# Nanobody design review: a bacterial sorting domain protein

The target was the bacterial secretion system C-terminal sorting domain-containing protein.

Target sequence: MLYLDDMQTDIVVPVNEETNKLPNKFLLSQNYPNPFNPTTTIKYTIQTPLNHPFAKRGNTRGIPISLKVYDVLGREVATLVNKKQKPGAYKVEFNASNLPSGVYLYKLKAGSFVQVKKMILLK

Starting nanobody, numbered sequentially rather than by an antibody scheme: EVQLVESGGGLVQPGGSLRLSCAASGFIFFLFPMSWVRQAPGKGLEWVATISESGGSTDYVDSVKGRFTISRDNAKKSLYLQMNSLRAEDTAVYYCAAGAYDTSIKELLYVYRGQGTLVTVSS

Predicted complex (target, then binder):
């Protein structure tokens, strides 16, 4: 697990390591396979801050999660997830049969957290 | 390669104004919320302001509300901070960051940060 492609979350302060790390990790993994044709799997992890009020009460319905796919011009070409999700590990299949070969971006927004990764469709 | 390059810092007297700029490259700028953070001498990082992807929503730390204005130009891939009515306590290195402040966990969640520009407010 230490080699997950979420190093951007753990290295959010590349100049100085003294910056606060996120106490709960949001992790967006590199899709697999990559390149892909036409189906790939995207994995992500959602964790709740342990010392926060909504973690304390168990009344949390989850946090707003969106996972969207964009082309290199930034046009949205798919929405894979758009709902509240509780803490956990998730995976989503993306089928790009209706898209041309090329580079695509997938963006995870988990509450206020945003991470973007690149994937290559090679038909 | 991702780059965030800040400019516009300098020496200014109390009550003065400065406008900071941040030029972004190597990523799709409009997919990210953007923030300014600062580090006063001998202190940790402090979140200053966040602007949404479209520029339609802004938020500020209480100590700068009414004095500082965050803005962005997505066509120019640029982030700005207009700082008015500057005070000695605003003295810090100011960093541009790709990310947002999460008020529920009171943490800045970012994946890229620049090298900073120094603002000194002194008589």
């Amino acid at each position: 697990m230490l080699y997950l492609d979420d190093m951007q979350t753990d290295i959010v302060v590349p100049v100085n390591e003294e910056t606060n790390k996120l106490p709960n990790k949001f992790l967006l993994s590199q899709n697999y396979p990559n390149p892909f044709n036409p189906t790939t799997t995207i994995k992500y992890t959602i964790q709740t801050p342990l010392n926060h009020p909504f973690a304390k009460r168990g009344n949390t319905r989850g946090i707003p999660i969106s996972l969207k796919v964009y082309d290199v011009l930034g046009r949205e070409v798919a929405t894979l997830v758009n709902k509240k999700q509780k803490p956990g590990a998730y995976k989503v299949e993306f089928n790009a049969s209706n898209l041309p070969s090329g580079v695509y971006l997938y963006k995870l927004k988990a509450g206020s957290f945003v991470q973007v990764k690149k994937m290559i469709l090679l038909k | 390669e991702v780059q965030l390059v800040e400019s516009g810092g300098g020496l200014v007297q109390p009550g003065g104004s400065l406008r900071l700029s941040c030029a972004a490259s190597g990523f799709i700028f409009f997919l990210f919320p953007m923030s300014w953070v600062r580090q006063a001498p001998g202190k940790g990082l402090e979140w200053v302001a966040t602007i949404s992807e479209s520029g339609g929503s802004t938020d500020y730390v209480d100590s700068v509300k009414g004095r500082f204005t965050i803005s962005r130009d997505n066509a120019k891939k640029s982030l700005y901070l207009q700082m008015n009515s500057l005070r000695a306590e605003d003295t810090a290195v100011y960093y541009c960051a790709a990310g947002a402040y999460d008020t529920s966990i009171k943490e800045l969640l970012y994946v890229y940060r620049g090298q900073g520009t120094l603002v000194t407010v002194s008589s």

All structures and binding outcomes here were predicted by computation, and none was measured.

## 1. Position 110 in CDR3

Replacing Y with I at position 110 gave probably looser predicted binding than the starting design, which remained the reference. Binder Y110 had rested against target V12, whereas I110 only grazed I11, V12 and V13 in a shifted pose. The shorter, branched side chain may have covered this nonpolar stretch less well.

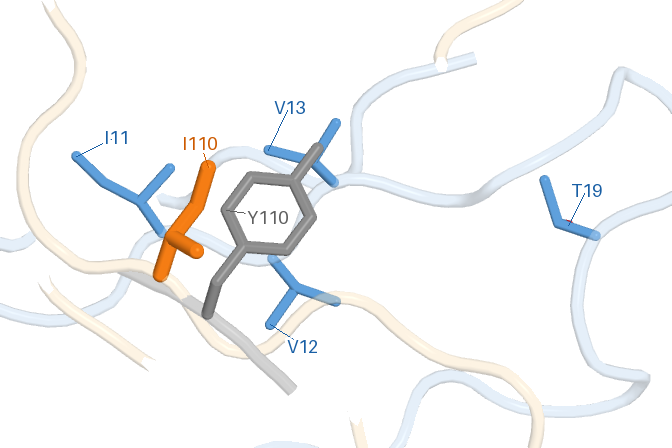
Y (gray) to I (orange) at position 110, with target I11, V12, V13 and T19 in blue. The close-ups each come from a single predicted structure, whose polar contacts are dashed; a bond that most other predictions lack is treated as absent in the text.

## 2. Position 109 in CDR3

Applied to the reference, L to Y at position 109 strongly disfavored predicted binding. Binder L109 had nestled against target L22, S112 and F113, and the variant could not be placed reliably. A bulky ring with a hydroxyl probably suited this largely hydrophobic site poorly.

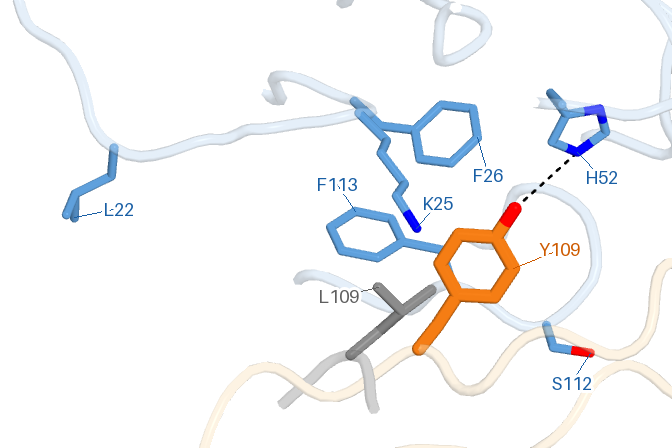
L to Y at position 109, with target L22, F26, S112 and F113.

## 3. Position 100 in CDR3

The takeaway for A to G at position 100 was that predicted binding deteriorated sharply. Binder A100 had only brushed target S112, yet the glycine design had no dependable pose. So light a contact did not explain the loss, though glycine may have made the loop too flexible.

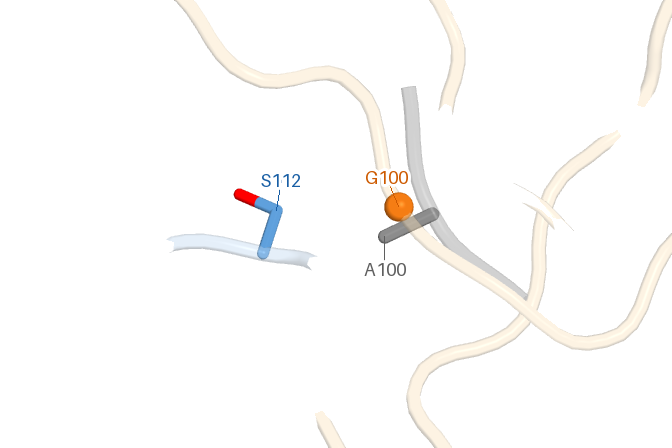
A to G at position 100, with target S112.

## 4. Position 105 in CDR3

I to L at position 105 in the binder strengthened predicted binding, and this design became the reference. Binder I105 had leaned on target H52, while L105 had no lasting partner, so local contacts did not explain the gain. The accompanying shift in pose may have helped: binder L31 now reached target V116, binder V111 met target F113 and Q115, and binder L109 lay against target F26 and F113.

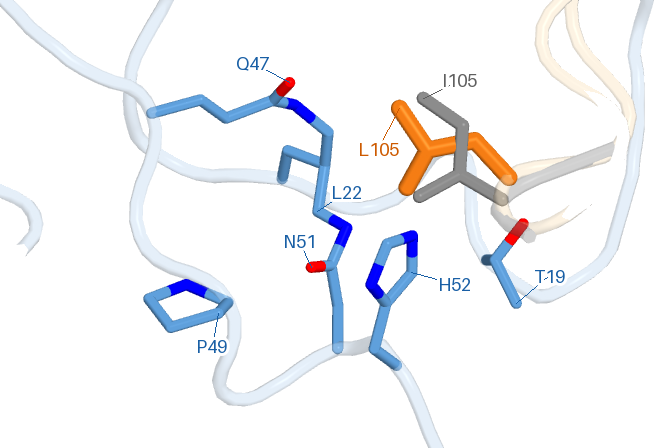
I to L at position 105, with target P49, N51 and H52.

## 5. Position 107 in CDR3

E to F at position 107 was flagged as probably much looser in predicted binding than the reference. Binder E107 had made no consistent contact, and F107 settled against target T19 and P49. However, the pose moved and binder L31 lost target V116, suggesting that the new packing came at the expense of the existing fit.

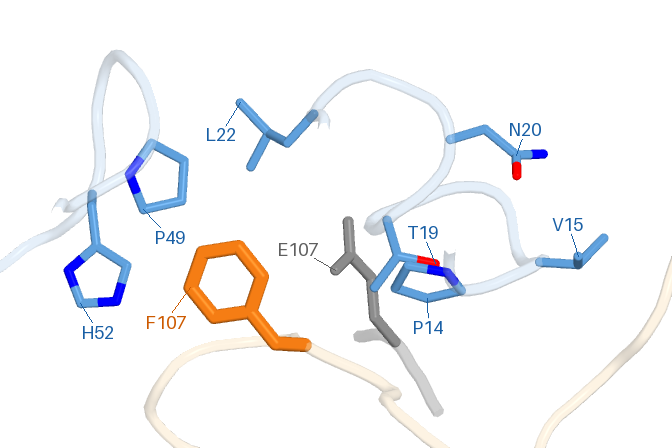
E to F at position 107, with target T19 and P49.

## 6. Position 31 in CDR1

Introduced into the reference, L to Y at position 31 heavily disfavored modelled binding. Binder L31 had fitted against target Y70, L105 and V116, with a backbone hydrogen bond to K107. No reliable pose emerged with tyrosine, which was probably too large and polar for that patch.

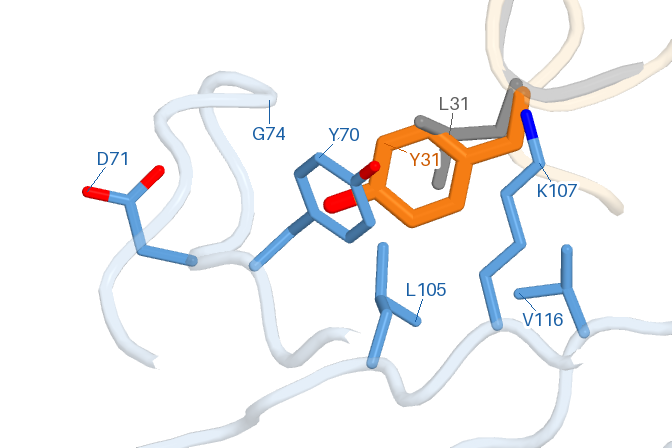
L to Y at position 31, laid onto the reference pose, with target Y70, L105, K107 and V116.

## 7. Position 109 in CDR3

For L to F at position 109, the result was that predicted binding deteriorated. Binder F109 kept leucine's partners, target F26 and F113, but the pose changed. Together with the tyrosine design, this suggested that the site accommodated leucine's shape better than an aromatic ring.

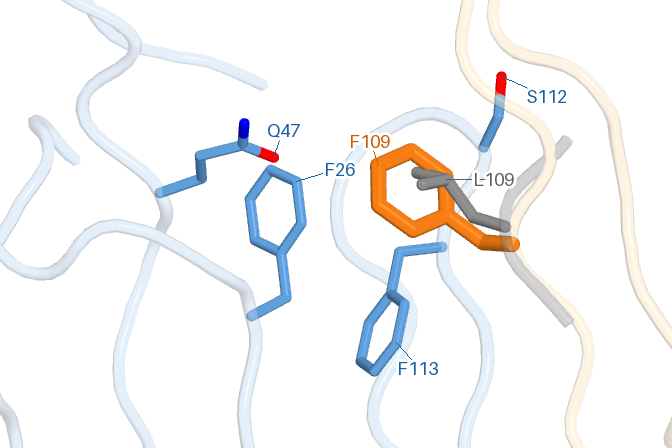
L to F at position 109, with target F26 and F113.

## 8. Position 53 in CDR2

E to D at position 53 in the binder greatly weakened predicted binding. Binder E53 had formed salt bridges with target K107 and K109, and the variant yielded no trustworthy pose. Aspartate kept the charge but was one methylene shorter, so reach probably mattered.

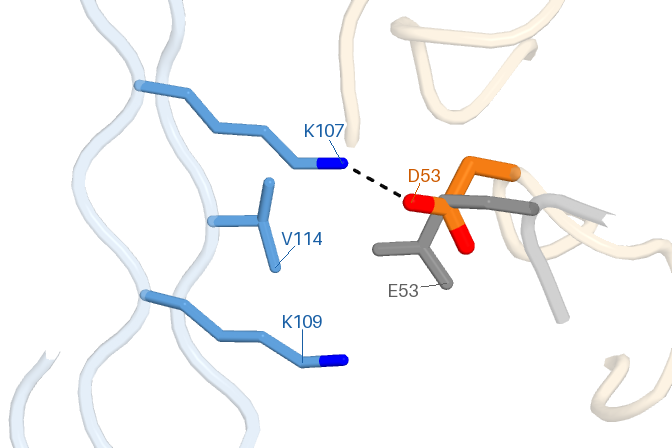
E to D at position 53, with target K107, K109 and V114.

## 9. Position 110 in CDR3

Y to M at position 110 was predicted to make binding far looser than in the reference. Binder Y110 by now only skimmed target I11 and V12, yet methionine left the pose uncertain. Those contacts did not account for so large a loss. Since isoleucine also fared worse, the ring may have supported the loop's shape.

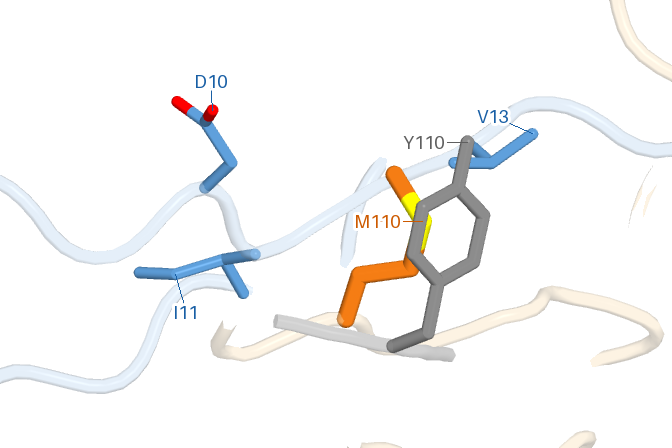
Y to M at position 110, with target D10, I11 and V13.

## 10. Position 104 in CDR3

Applied to the reference, S to E at position 104 was roughly neutral for predicted binding and was not carried forward. Binder S104 had lacked a stable partner, and E104 just reached target H52 in an altered pose. The position seemed peripheral enough to tolerate the added length and charge.

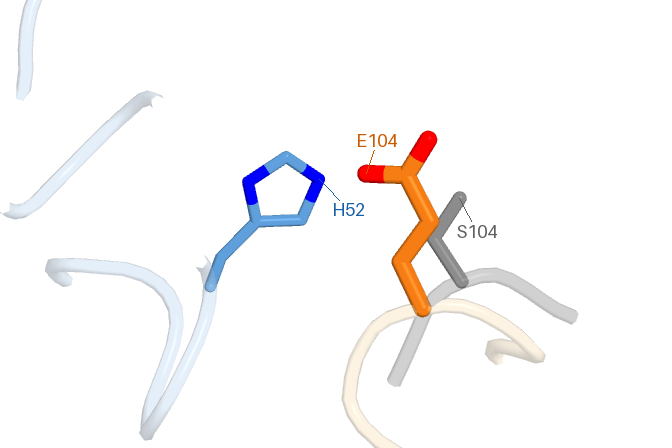
S to E at position 104, with target H52.

## 11. Position 111 in CDR3

The takeaway for V to A at position 111 was that computed binding deteriorated. Binder V111 had sat against target F113 and Q115, while A111 merely grazed V114. The pose moved, and binder D102 lost its hydrogen bond to target S112. Alanine was probably too small to brace the loop against this strand.

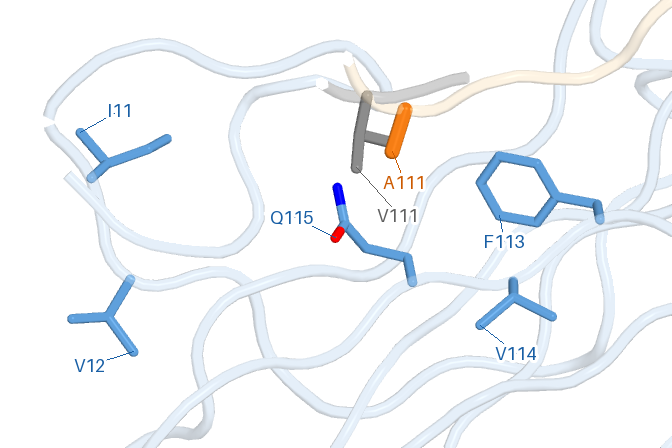
V to A at position 111, with target F113, V114 and Q115.

## 12. Position 111 in CDR3

V to T at position 111 in the binder markedly weakened predicted binding. As with alanine, the pose shifted, packing against target F113 and Q115 gave way to a faint touch on V114, and binder D102 lost its bond to target S112. Threonine nearly matched valine in size, which pointed to a need for nonpolar character as well as bulk.

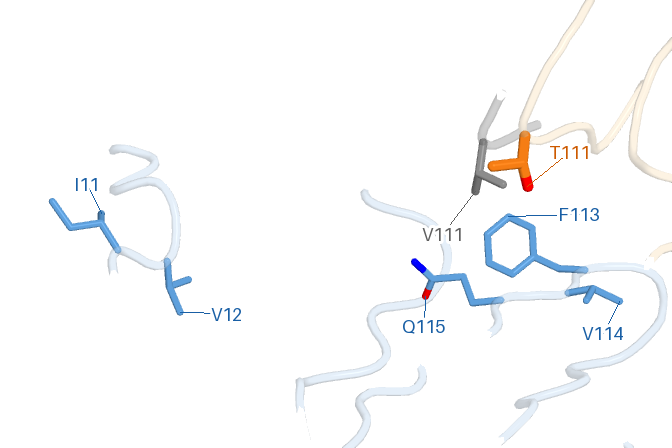
V to T at position 111, with target F113, V114 and Q115.

## 13. Position 31 in CDR1

L to F at position 31 came out as probably looser in modelled binding than the reference. Binder F31 retained leucine's contacts with target Y70, L105 and V116 and the backbone hydrogen bond to K107, and added packing against G74 and K107. However, the pose changed and binder F30 lost target G74. As with tyrosine, the ring may have crowded a site that leucine already filled.

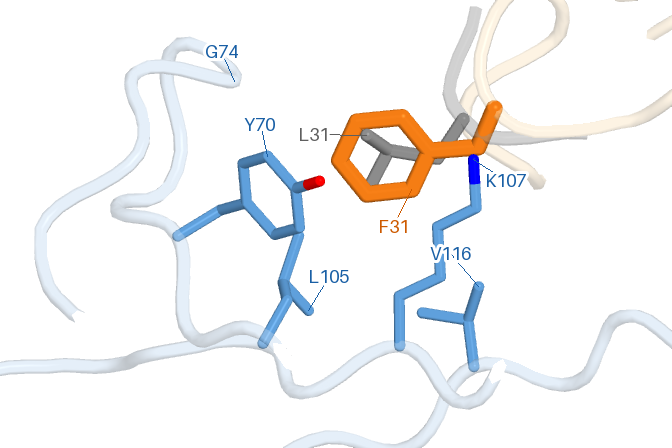
L to F at position 31, with target Y70, G74, L105, K107 and V116.

## 14. Position 53 in CDR2

Made in the reference, E to W at position 53 strongly disfavored predicted binding. Tryptophan could not reproduce the salt bridges to target K107 and K109, and the design had no well-defined pose. Alongside aspartate, it suggested that both negative charge and length were needed.

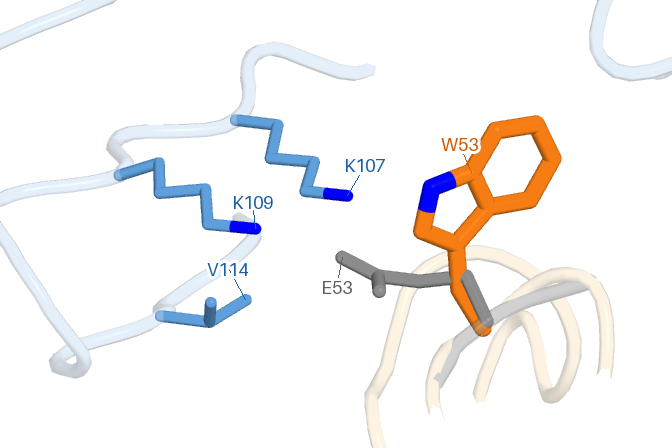
E to W at position 53, laid onto the reference pose, with target K107, K109 and V114.

## 15. Position 32 in CDR1

For F to Y at position 32, the upshot was that predicted binding improved, making this design the reference. Binder F32 had covered target V114 and V116. Y32 kept both, added Q115 and formed a hydrogen bond to the backbone of V116. That bond, presumably through the new hydroxyl, may have outweighed the salt bridge that binder E53 lost with target K109 as the pose shifted.

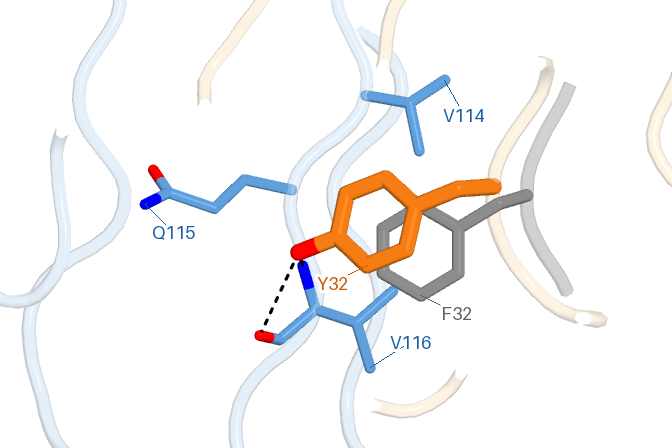
F to Y at position 32, with target V114, Q115 and V116.

## 16. Position 28 in CDR1

I to P at position 28 in the binder strengthened predicted binding, and the replacement was kept. Binder I28 had contacted target L105, and P28 engaged both L105 and V116. The pose adjusted, costing binder D102 a hydrogen bond to the backbone of target S112. Proline may have compensated by extending the nonpolar packing and stiffening CDR1.

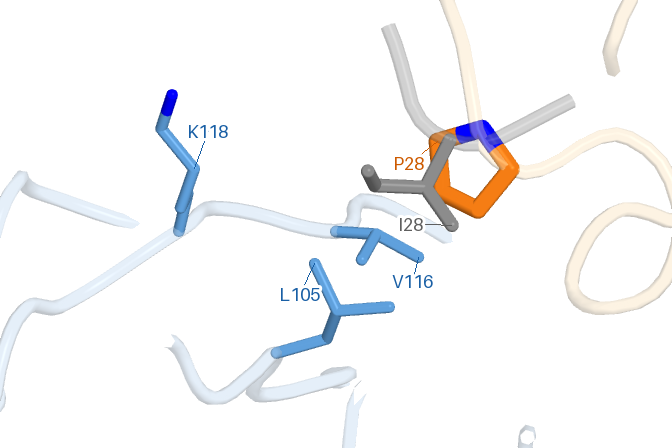
I to P at position 28, with target L105, V116 and K118.

## The best design and what the predictions favored

Design 16 ranked highest, with far better predicted binding than the start. It carried I to L at position 105, F to Y at position 32 and I to P at position 28, and its interface was modelled with confidence.

Final sequence: EVQLVESGGGLVQPGGSLRLSCAASGFPFFLYPMSWVRQAPGKGLEWVATISESGGSTDYVDSVKGRFTISRDNAKKSLYLQMNSLRAEDTAVYYCAAGAYDTSLKELLYVYRGQGTLVTVSS

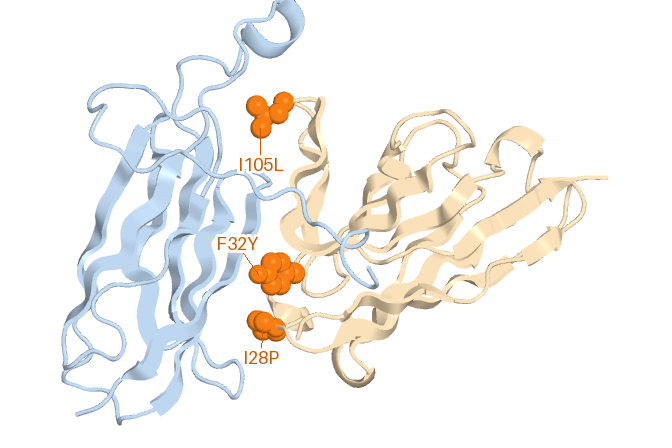
The final complex, with the target pale blue, the binder pale orange and side chains that differ from the start as orange spheres.

The predictions favored closely fitted nonpolar side chains on the target's strands, supported by a few polar bonds. In the binder's CDR1, this meant proline at 28 and leucine at 31 over target L105 and V116, and tyrosine at 32 along V114 to V116, bonding to the backbone. Binder F30 and P33 contacted target G74 and V114 respectively, but were never varied.

In CDR2, the preference was for glutamate at 53, long enough to reach target K107. In CDR3, it was for leucine at 109 and valine at 111 around target F113, with binder D102, also unvaried, still hydrogen bonding to target S112. Binder A100, L105 and Y110 were preferred despite having little direct contact.

The predictions argued against aromatic rings at binder positions 31, 107 and 109, a shorter or uncharged residue at 53, a smaller or polar one at 111, glycine at 100 and loss of the ring at 110.